# Substitutions in a nanobody against a TPR repeat-containing protein

The target is a TPR repeat-containing protein from Desulfovibrionaceae.

Target sequence: MPALKDSSTPHVAGGAGSAAGFEQQIEETKKLLESQPDSVNLWTKLGNLYFDTDQYAKAIDAYSKSLAIEPDNAHVLTDLGVMYRRSGNPQKAVENFDKAILAAPKHETARLNKGIVLYYDLKDKAGAIQAWNGLVQMNPGARTPNGKLVKDMIRDLS

Starting nanobody, numbered sequentially along the chain: QVQLQESGGGLVQAGGSLRLSCAASGSLSSFGKVGWYRQAPGKQRELVAAIASSGIIVYANSVKGRFTISRDNAANTVYLQMNSLKPEDTAVYYCNVKAGRGVPLGADYWGQGTQVTVSS

All structures and effects come from computed assessments of the interface, not from experiments.

## Mutant 1

Q: The reference is the best design so far, initially the starting nanobody. Its CDR3 residue Arg101 lies against target Asn48, Phe51 and Asp79 and forms a salt bridge with Asp52. How does p.Arg101Leu compare?

A: The mutant is inferior by the score and is dropped. It has no reliable modelled pose. Leucine is shorter and uncharged, so it probably cannot serve this acidic patch.

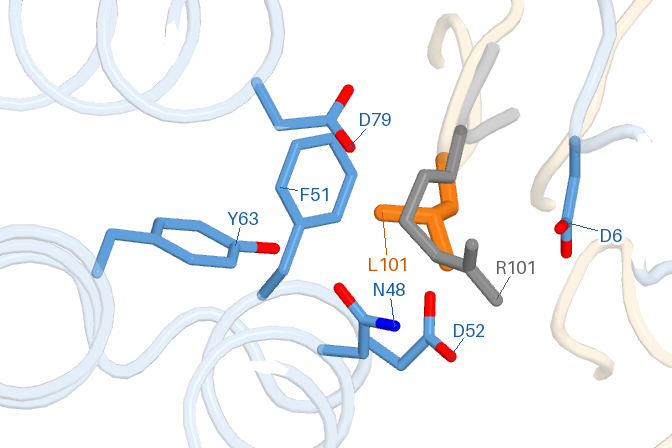
p.Arg101Leu near target Asn48, Phe51, Asp52 and Asp79, with the old side chain gray, the new one orange and target residues blue. Throughout, dashed lines are the polar contacts of just the one model drawn; some don't hold up in repeat predictions, and the text doesn't count them.

## Mutant 2

Q: In CDR3, Gly100 grazes target Phe51, while Leu105 nestles against target Val82, Asn113 and Ile116 and hydrogen-bonds to Asn113 through its backbone. What follows from p.Gly100Ala with p.Leu105His?

A: A much weaker binder is expected, and the reference stays. The mutant cannot be placed with confidence. Histidine may be too polar for leucine's site, or alanine may restrict the loop; the pairing leaves this open.

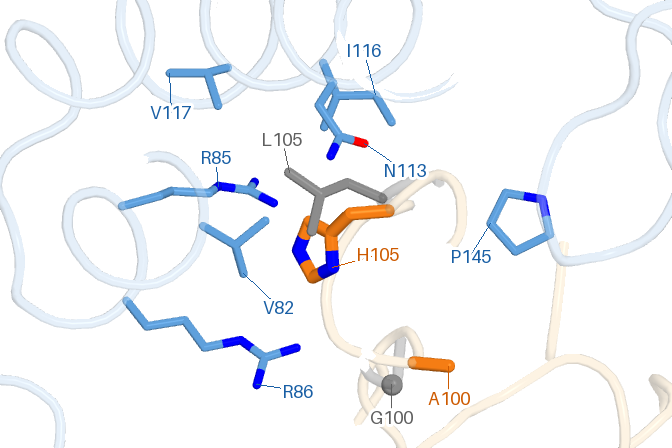
p.Leu105His and p.Gly100Ala, with target Val82, Arg85, Asn113 and Ile116.

## Mutant 3

Q: Pro104 in CDR3 rests on target Thr109, Leu112 and Pro145. What does p.Pro104Arg do?

A: By the score it is far inferior, so proline stays. No dependable pose emerges. A long, charged side chain probably suits this largely nonpolar surface poorly, and the loop loses proline's rigidity.

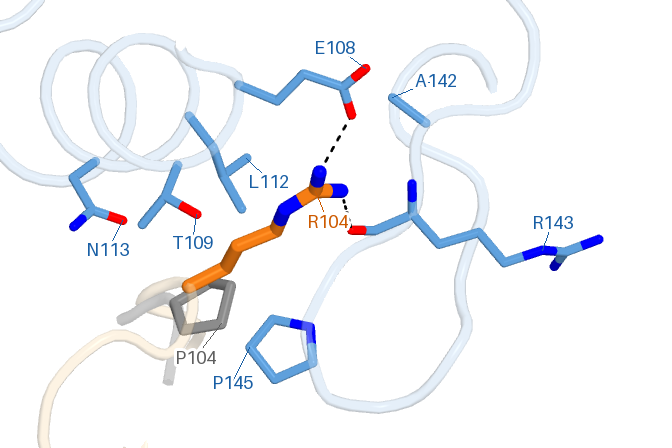
p.Pro104Arg near target Thr109, Leu112 and Pro145.

## Mutant 4

Q: CDR3 Leu105 contacts target Val82, Asn113 and Ile116, with a backbone hydrogen bond to Asn113. How does p.Leu105Pro fare on its own?

A: It is expected to be a much weaker binder and is discarded. Its placement is uncertain. Proline has less reach than leucine and lacks a backbone NH, so both packing and hydrogen bonding could suffer.

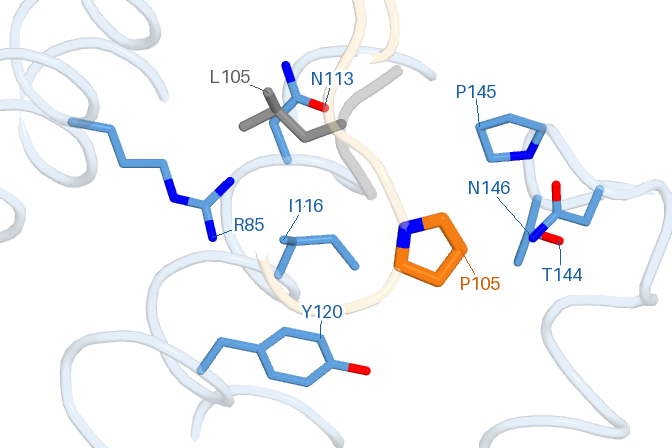
p.Leu105Pro laid onto the reference pose, near target Arg85, Asn113 and Ile116.

## Mutant 5

Q: The CDR3 neighbours Pro104 and Leu105 cover target Thr109, Leu112, Pro145, Val82, Asn113 and Ile116. What happens with p.Pro104Glu plus p.Leu105Arg?

A: The pair is inferior by the score, leaving the reference unchanged. The model settles on no trustworthy arrangement. Burying charges against these mostly nonpolar residues is probably costly, though neither substitution can be blamed alone.

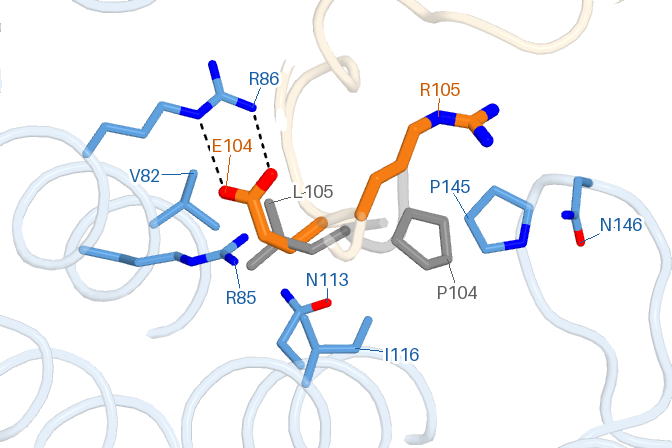
p.Pro104Glu and p.Leu105Arg, with target Val82, Arg85, Asn113, Ile116 and Pro145.

## Mutant 6

Q: Ile56 in CDR2 leans on target Phe22. What is the effect of p.Ile56Trp?

A: The mutant is expected to be a stronger binder and becomes the reference. Trp56 only brushes target Asp52, which hardly explains the result. Elsewhere, nanobody Arg101 gains packing against Asp52, and Leu105 against target Arg85, so the benefit may be indirect.

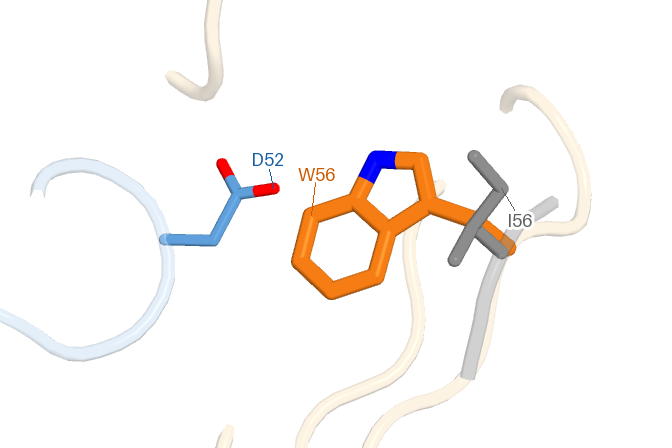
p.Ile56Trp near target Asp52, with the old binder laid onto the new pose.

## Mutant 7

Q: In the new reference, CDR3 Pro104 still sits on target Thr109, Leu112 and Pro145. How does p.Pro104Asp compare?

A: It is far inferior by the score and is set aside. No convincing pose is found. With arginine also unfavorable here, the likely issue is charge of either sign, or loss of the proline ring.

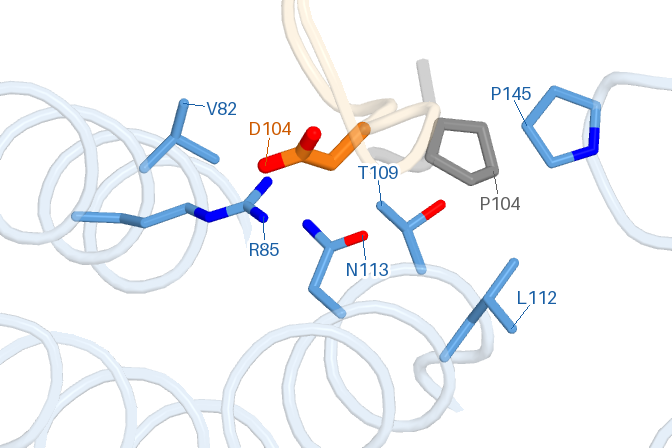
p.Pro104Asp laid onto the reference pose, near target Thr109, Leu112 and Pro145.

## Mutant 8

Q: Tyr59 in CDR2 touches target Ser18 and shares a backbone-to-backbone hydrogen bond with Phe22. CDR3 Pro104 meets target Thr109, Leu112 and Pro145. What comes of p.Tyr59His with p.Pro104Leu?

A: A weaker binder is expected, so neither is kept. The pose shifts, and His59 makes no lasting contact. Leu104 moves onto target Val82, Arg85, Phe97, Asn113 and Ile116, with a backbone hydrogen bond to Asn113, largely taking over Leu105's site.

Nanobody Val103 and Leu105 now reach target Pro145, and the Gly102 backbone bonds to Asn113. However, nanobody Ala99 loses its bond to target Arg86, Arg101 its packing against Asp52, and Leu105 its contact with Val82. This suggests that proline holds the loop in register, although His59 may share the blame.

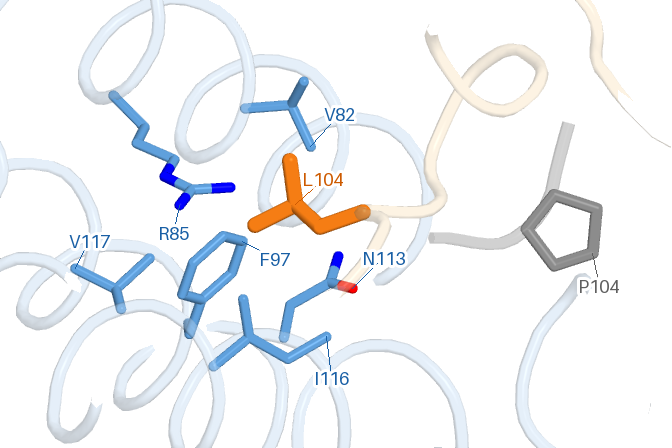
p.Pro104Leu near target Val82, Arg85, Phe97, Asn113 and Ile116, with the old binder laid onto the new pose.

## Mutant 9

Q: CDR3 Arg101 lies along target Asn48, Phe51, Asp52 and Asp79, pairing its charge with Asp52. What does p.Arg101Gln do?

A: The score marks it as inferior, and arginine remains. The binding mode is unresolved. Glutamine can hydrogen-bond but, like leucine, is neutral and shorter, which suggests that the site needs arginine's charge or reach.

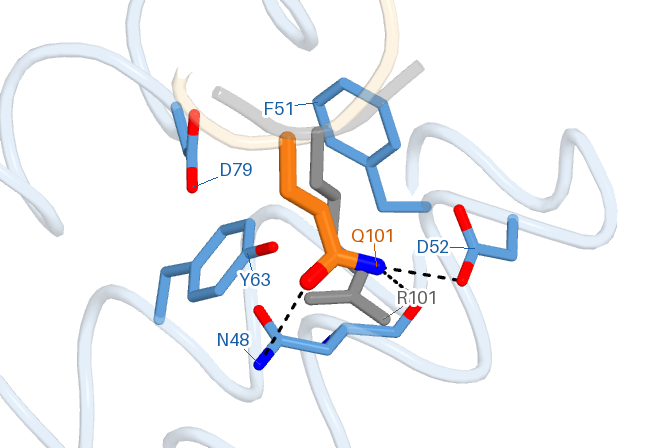
p.Arg101Gln near target Asn48, Phe51, Asp52 and Asp79.

## Mutant 10

Q: CDR2 Tyr59 touches target Ser18 and bonds to the Phe22 backbone. CDR3 Leu105 contacts target Val82, Arg85, Asn113 and Ile116, with a backbone bond to Asn113. How does p.Tyr59Phe with p.Leu105Ile fare?

A: This mutant is expected to be a weaker binder and is not kept. In a shifted pose, Ile105 retains leucine's partners, while Phe59 keeps the backbone bond but loses Ser18. The missing hydroxyl or isoleucine's different branching could be responsible.

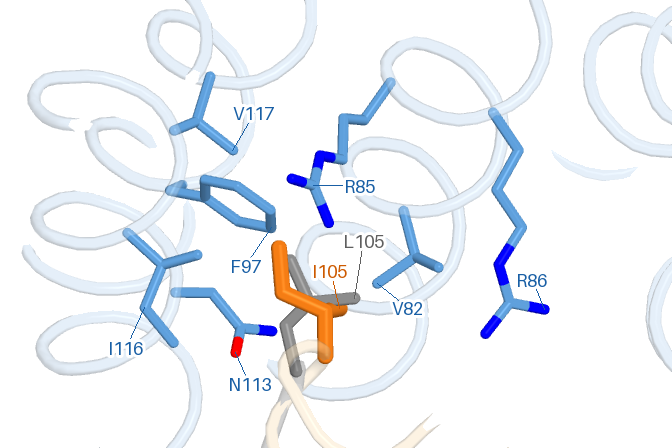
p.Leu105Ile near target Val82, Arg85, Asn113 and Ile116.

## Mutant 11

Q: Gly102 in CDR3 makes only glancing contact with target Asp79 and Thr109. What is the effect of p.Gly102Ile?

A: A much weaker binder is expected, and the reference stands. No pose is predicted with confidence. A bulky, branched hydrocarbon may fit badly beside these polar residues or strain the loop's backbone.

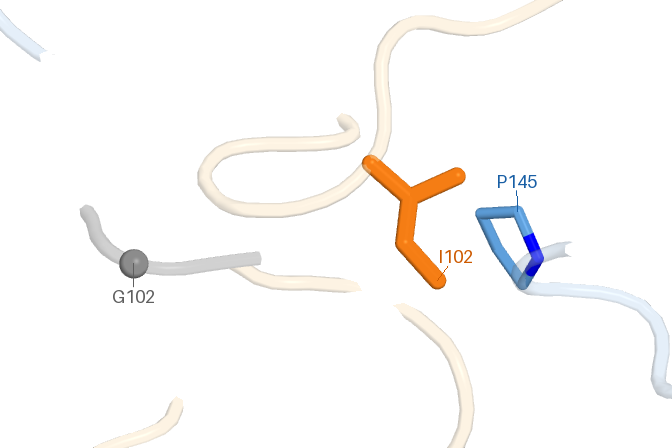
p.Gly102Ile laid onto the reference pose, with target Pro145.

## Mutant 12

Q: CDR2 Tyr59 rests against target Ser18, its backbone bonded to that of Phe22. How does p.Tyr59Lys compare?

A: It proves far inferior by the score, so tyrosine stays. The model cannot position it reliably. Lysine could in principle make the same backbone bond, so the tyrosine side chain probably matters, perhaps by steadying this stretch of the nanobody.

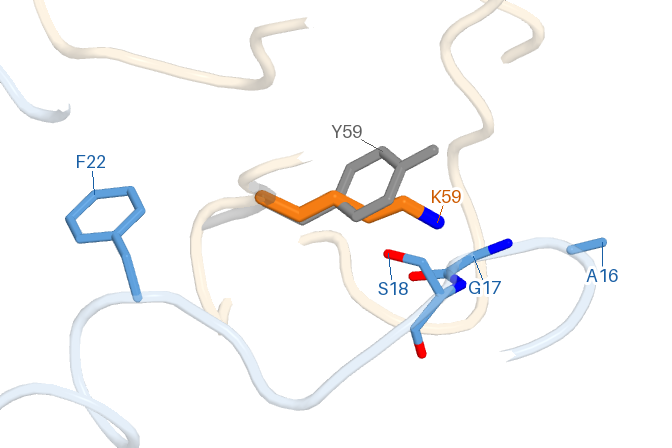
p.Tyr59Lys laid onto the reference pose, near target Ser18 and Phe22.

## Mutant 13

Q: CDR3 Gly102 skims target Asp79 and Thr109. What follows from p.Gly102Asn?

A: The mutant is superior by the score and becomes the reference. Asn102 lies against target His75, hydrogen-bonds to His75 and Asp79, and also bonds to Asp79 through its backbone. The pose shifts, bringing CDR1 Ser30 onto target Pro145. A compact amide seems to match these polar partners, and asparagine tolerates some backbone shapes typical of glycine.

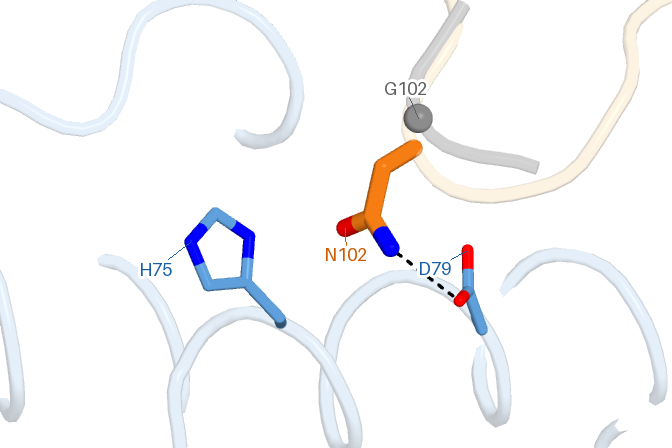
p.Gly102Asn near target His75 and Asp79.

## Mutant 14

Q: Ala99 in CDR3 hydrogen-bonds through its backbone to target Arg86. What does p.Ala99Ser do?

A: It is expected to be a weaker binder, and alanine is retained. Ser99 keeps the backbone bond and adds a side-chain bond to Arg86, but the pose shifts and nanobody Pro104 loses contact with target Thr109. The added bond apparently does not repay the disturbed fit.

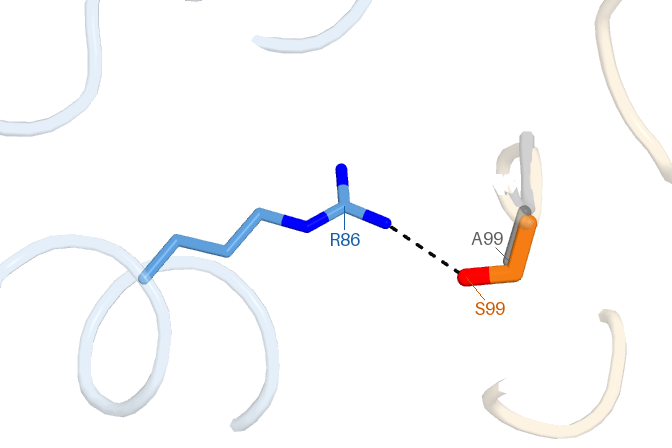
p.Ala99Ser near target Arg86.

## Mutant 15

Q: CDR3 Asn102 hydrogen-bonds to target His75 and Asp79 and lies against His75. How does p.Asn102Arg fare?

A: By the score, the mutant is far inferior and is dropped. In an altered pose, Arg102 still touches His75 and keeps the backbone bond to Asp79, but the side-chain hydrogen bonds disappear. No salt bridge replaces them, perhaps because arginine is too long for partners so close.

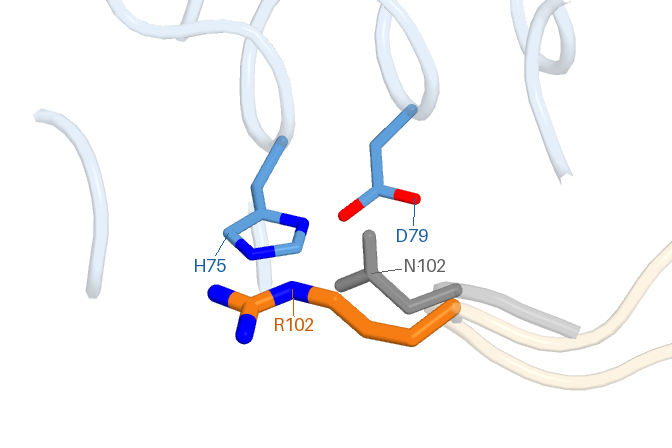
p.Asn102Arg near target His75 and Asp79.

## Mutant 16

Q: Neither Ser29 in CDR1 nor Val58 in CDR2 touches the target consistently in the current reference. What comes of p.Ser29Ala with p.Val58Leu?

A: A stronger binder is expected, and both substitutions enter the reference. The pose shifts, with Leu58 reaching target Phe22 and Asp52 while Ala29 makes no stable contact. Leucine's extra length is a plausible explanation, but its effect is not isolated from that of Ala29.

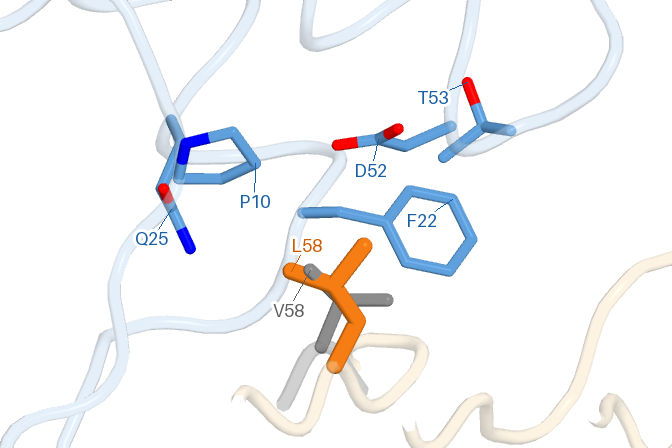
p.Val58Leu near target Phe22, Asp52 and Thr53.

## Mutant 17

Q: CDR2 Leu58 sits against target Phe22 and Asp52. How does p.Leu58Phe compare?

A: It is expected to be a much weaker binder, so leucine stays. The pose changes: Phe58 meets target Phe22 and Thr53, and nanobody Trp56 also reaches Phe22. Yet framework Leu47 and Ala60 lose their contact with Phe22, and nanobody Tyr59 loses its backbone bond to it. The larger ring probably pushes Phe22 out of its niche.

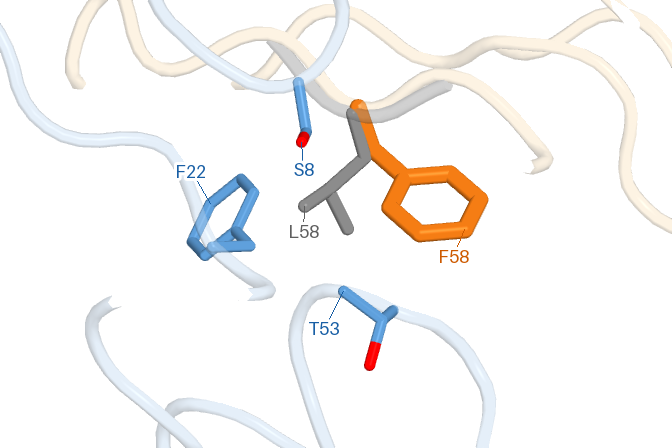
p.Leu58Phe near target Phe22 and Thr53, with the old binder laid onto the new pose.

## Mutant 18

Q: Lys98 in CDR3 forms a salt bridge with target Asp54 and lies against Arg86. What is the effect of p.Lys98Tyr?

A: The mutant is far inferior by the score, and the reference is unchanged. No credible pose results. Tyrosine cannot form the salt bridge, and its ring may crowd the site.

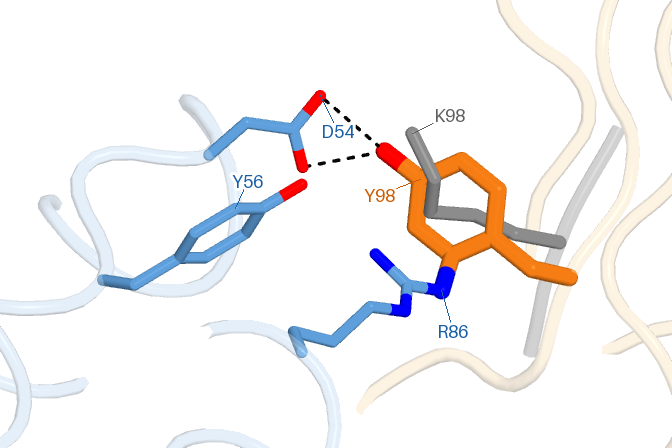
p.Lys98Tyr near target Asp54, Tyr56 and Arg86.

## The final design

The best design is mutant 16, which carries p.Ser29Ala, p.Ile56Trp, p.Val58Leu and p.Gly102Asn. It is far superior to the starting nanobody by the score, and its interface is predicted with confidence.

Final sequence: QVQLQESGGGLVQAGGSLRLSCAASGSLASFGKVGWYRQAPGKQRELVAAIASSGWILYANSVKGRFTISRDNAANTVYLQMNSLKPEDTAVYYCNVKAGRNVPLGADYWGQGTQVTVSS

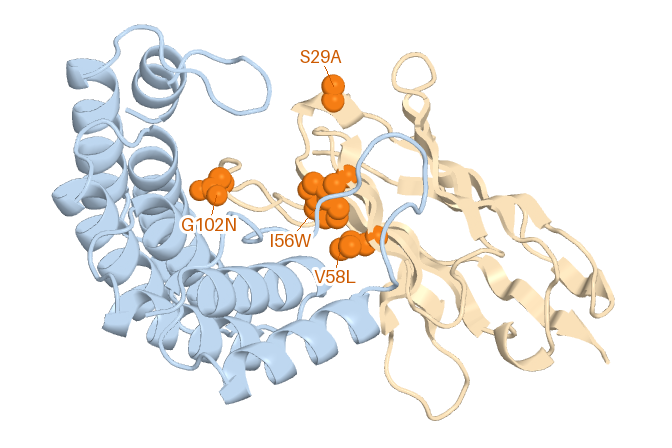
The whole final complex, with the target pale blue, the nanobody pale orange and side chains that differ from the start as orange spheres.

## What this target wants from a binder

The predictions favor positive charges facing the target's acidic residues: nanobody Arg101 at Asp52, and Lys98 at Asp54. Every neutral replacement tried for these is unfavorable. Nanobody Lys33 and Tyr37 also engage Asp54, though neither is varied.

Further along CDR3, they favor a compact polar residue, Asn102, against target His75 and Asp79; isoleucine and arginine are both best avoided there. Nanobody Pro104 and Leu105 supply nonpolar packing, the first on target Thr109, Leu112 and Pro145, the second on Val82, Arg85, Asn113 and Ile116. Charges at 104 and proline at 105 are disfavored. At nanobody position 99, alanine is preferred to serine despite serine's extra hydrogen bond.

Around target Phe22, the models favor a niche formed by nanobody Leu47, Leu58 and Ala60, with the Tyr59 backbone bonded to it and framework Asn61 and Lys64 holding the adjacent target residues. Tyrosine is preferred at 59 and a medium-sized aliphatic side chain at 58, where phenylalanine appears too large. Trp56, beside target Asp52, is favored for less clear reasons. Overall, the predictions advise against gaining a local contact at the cost of the Phe22 niche or the seating of CDR3.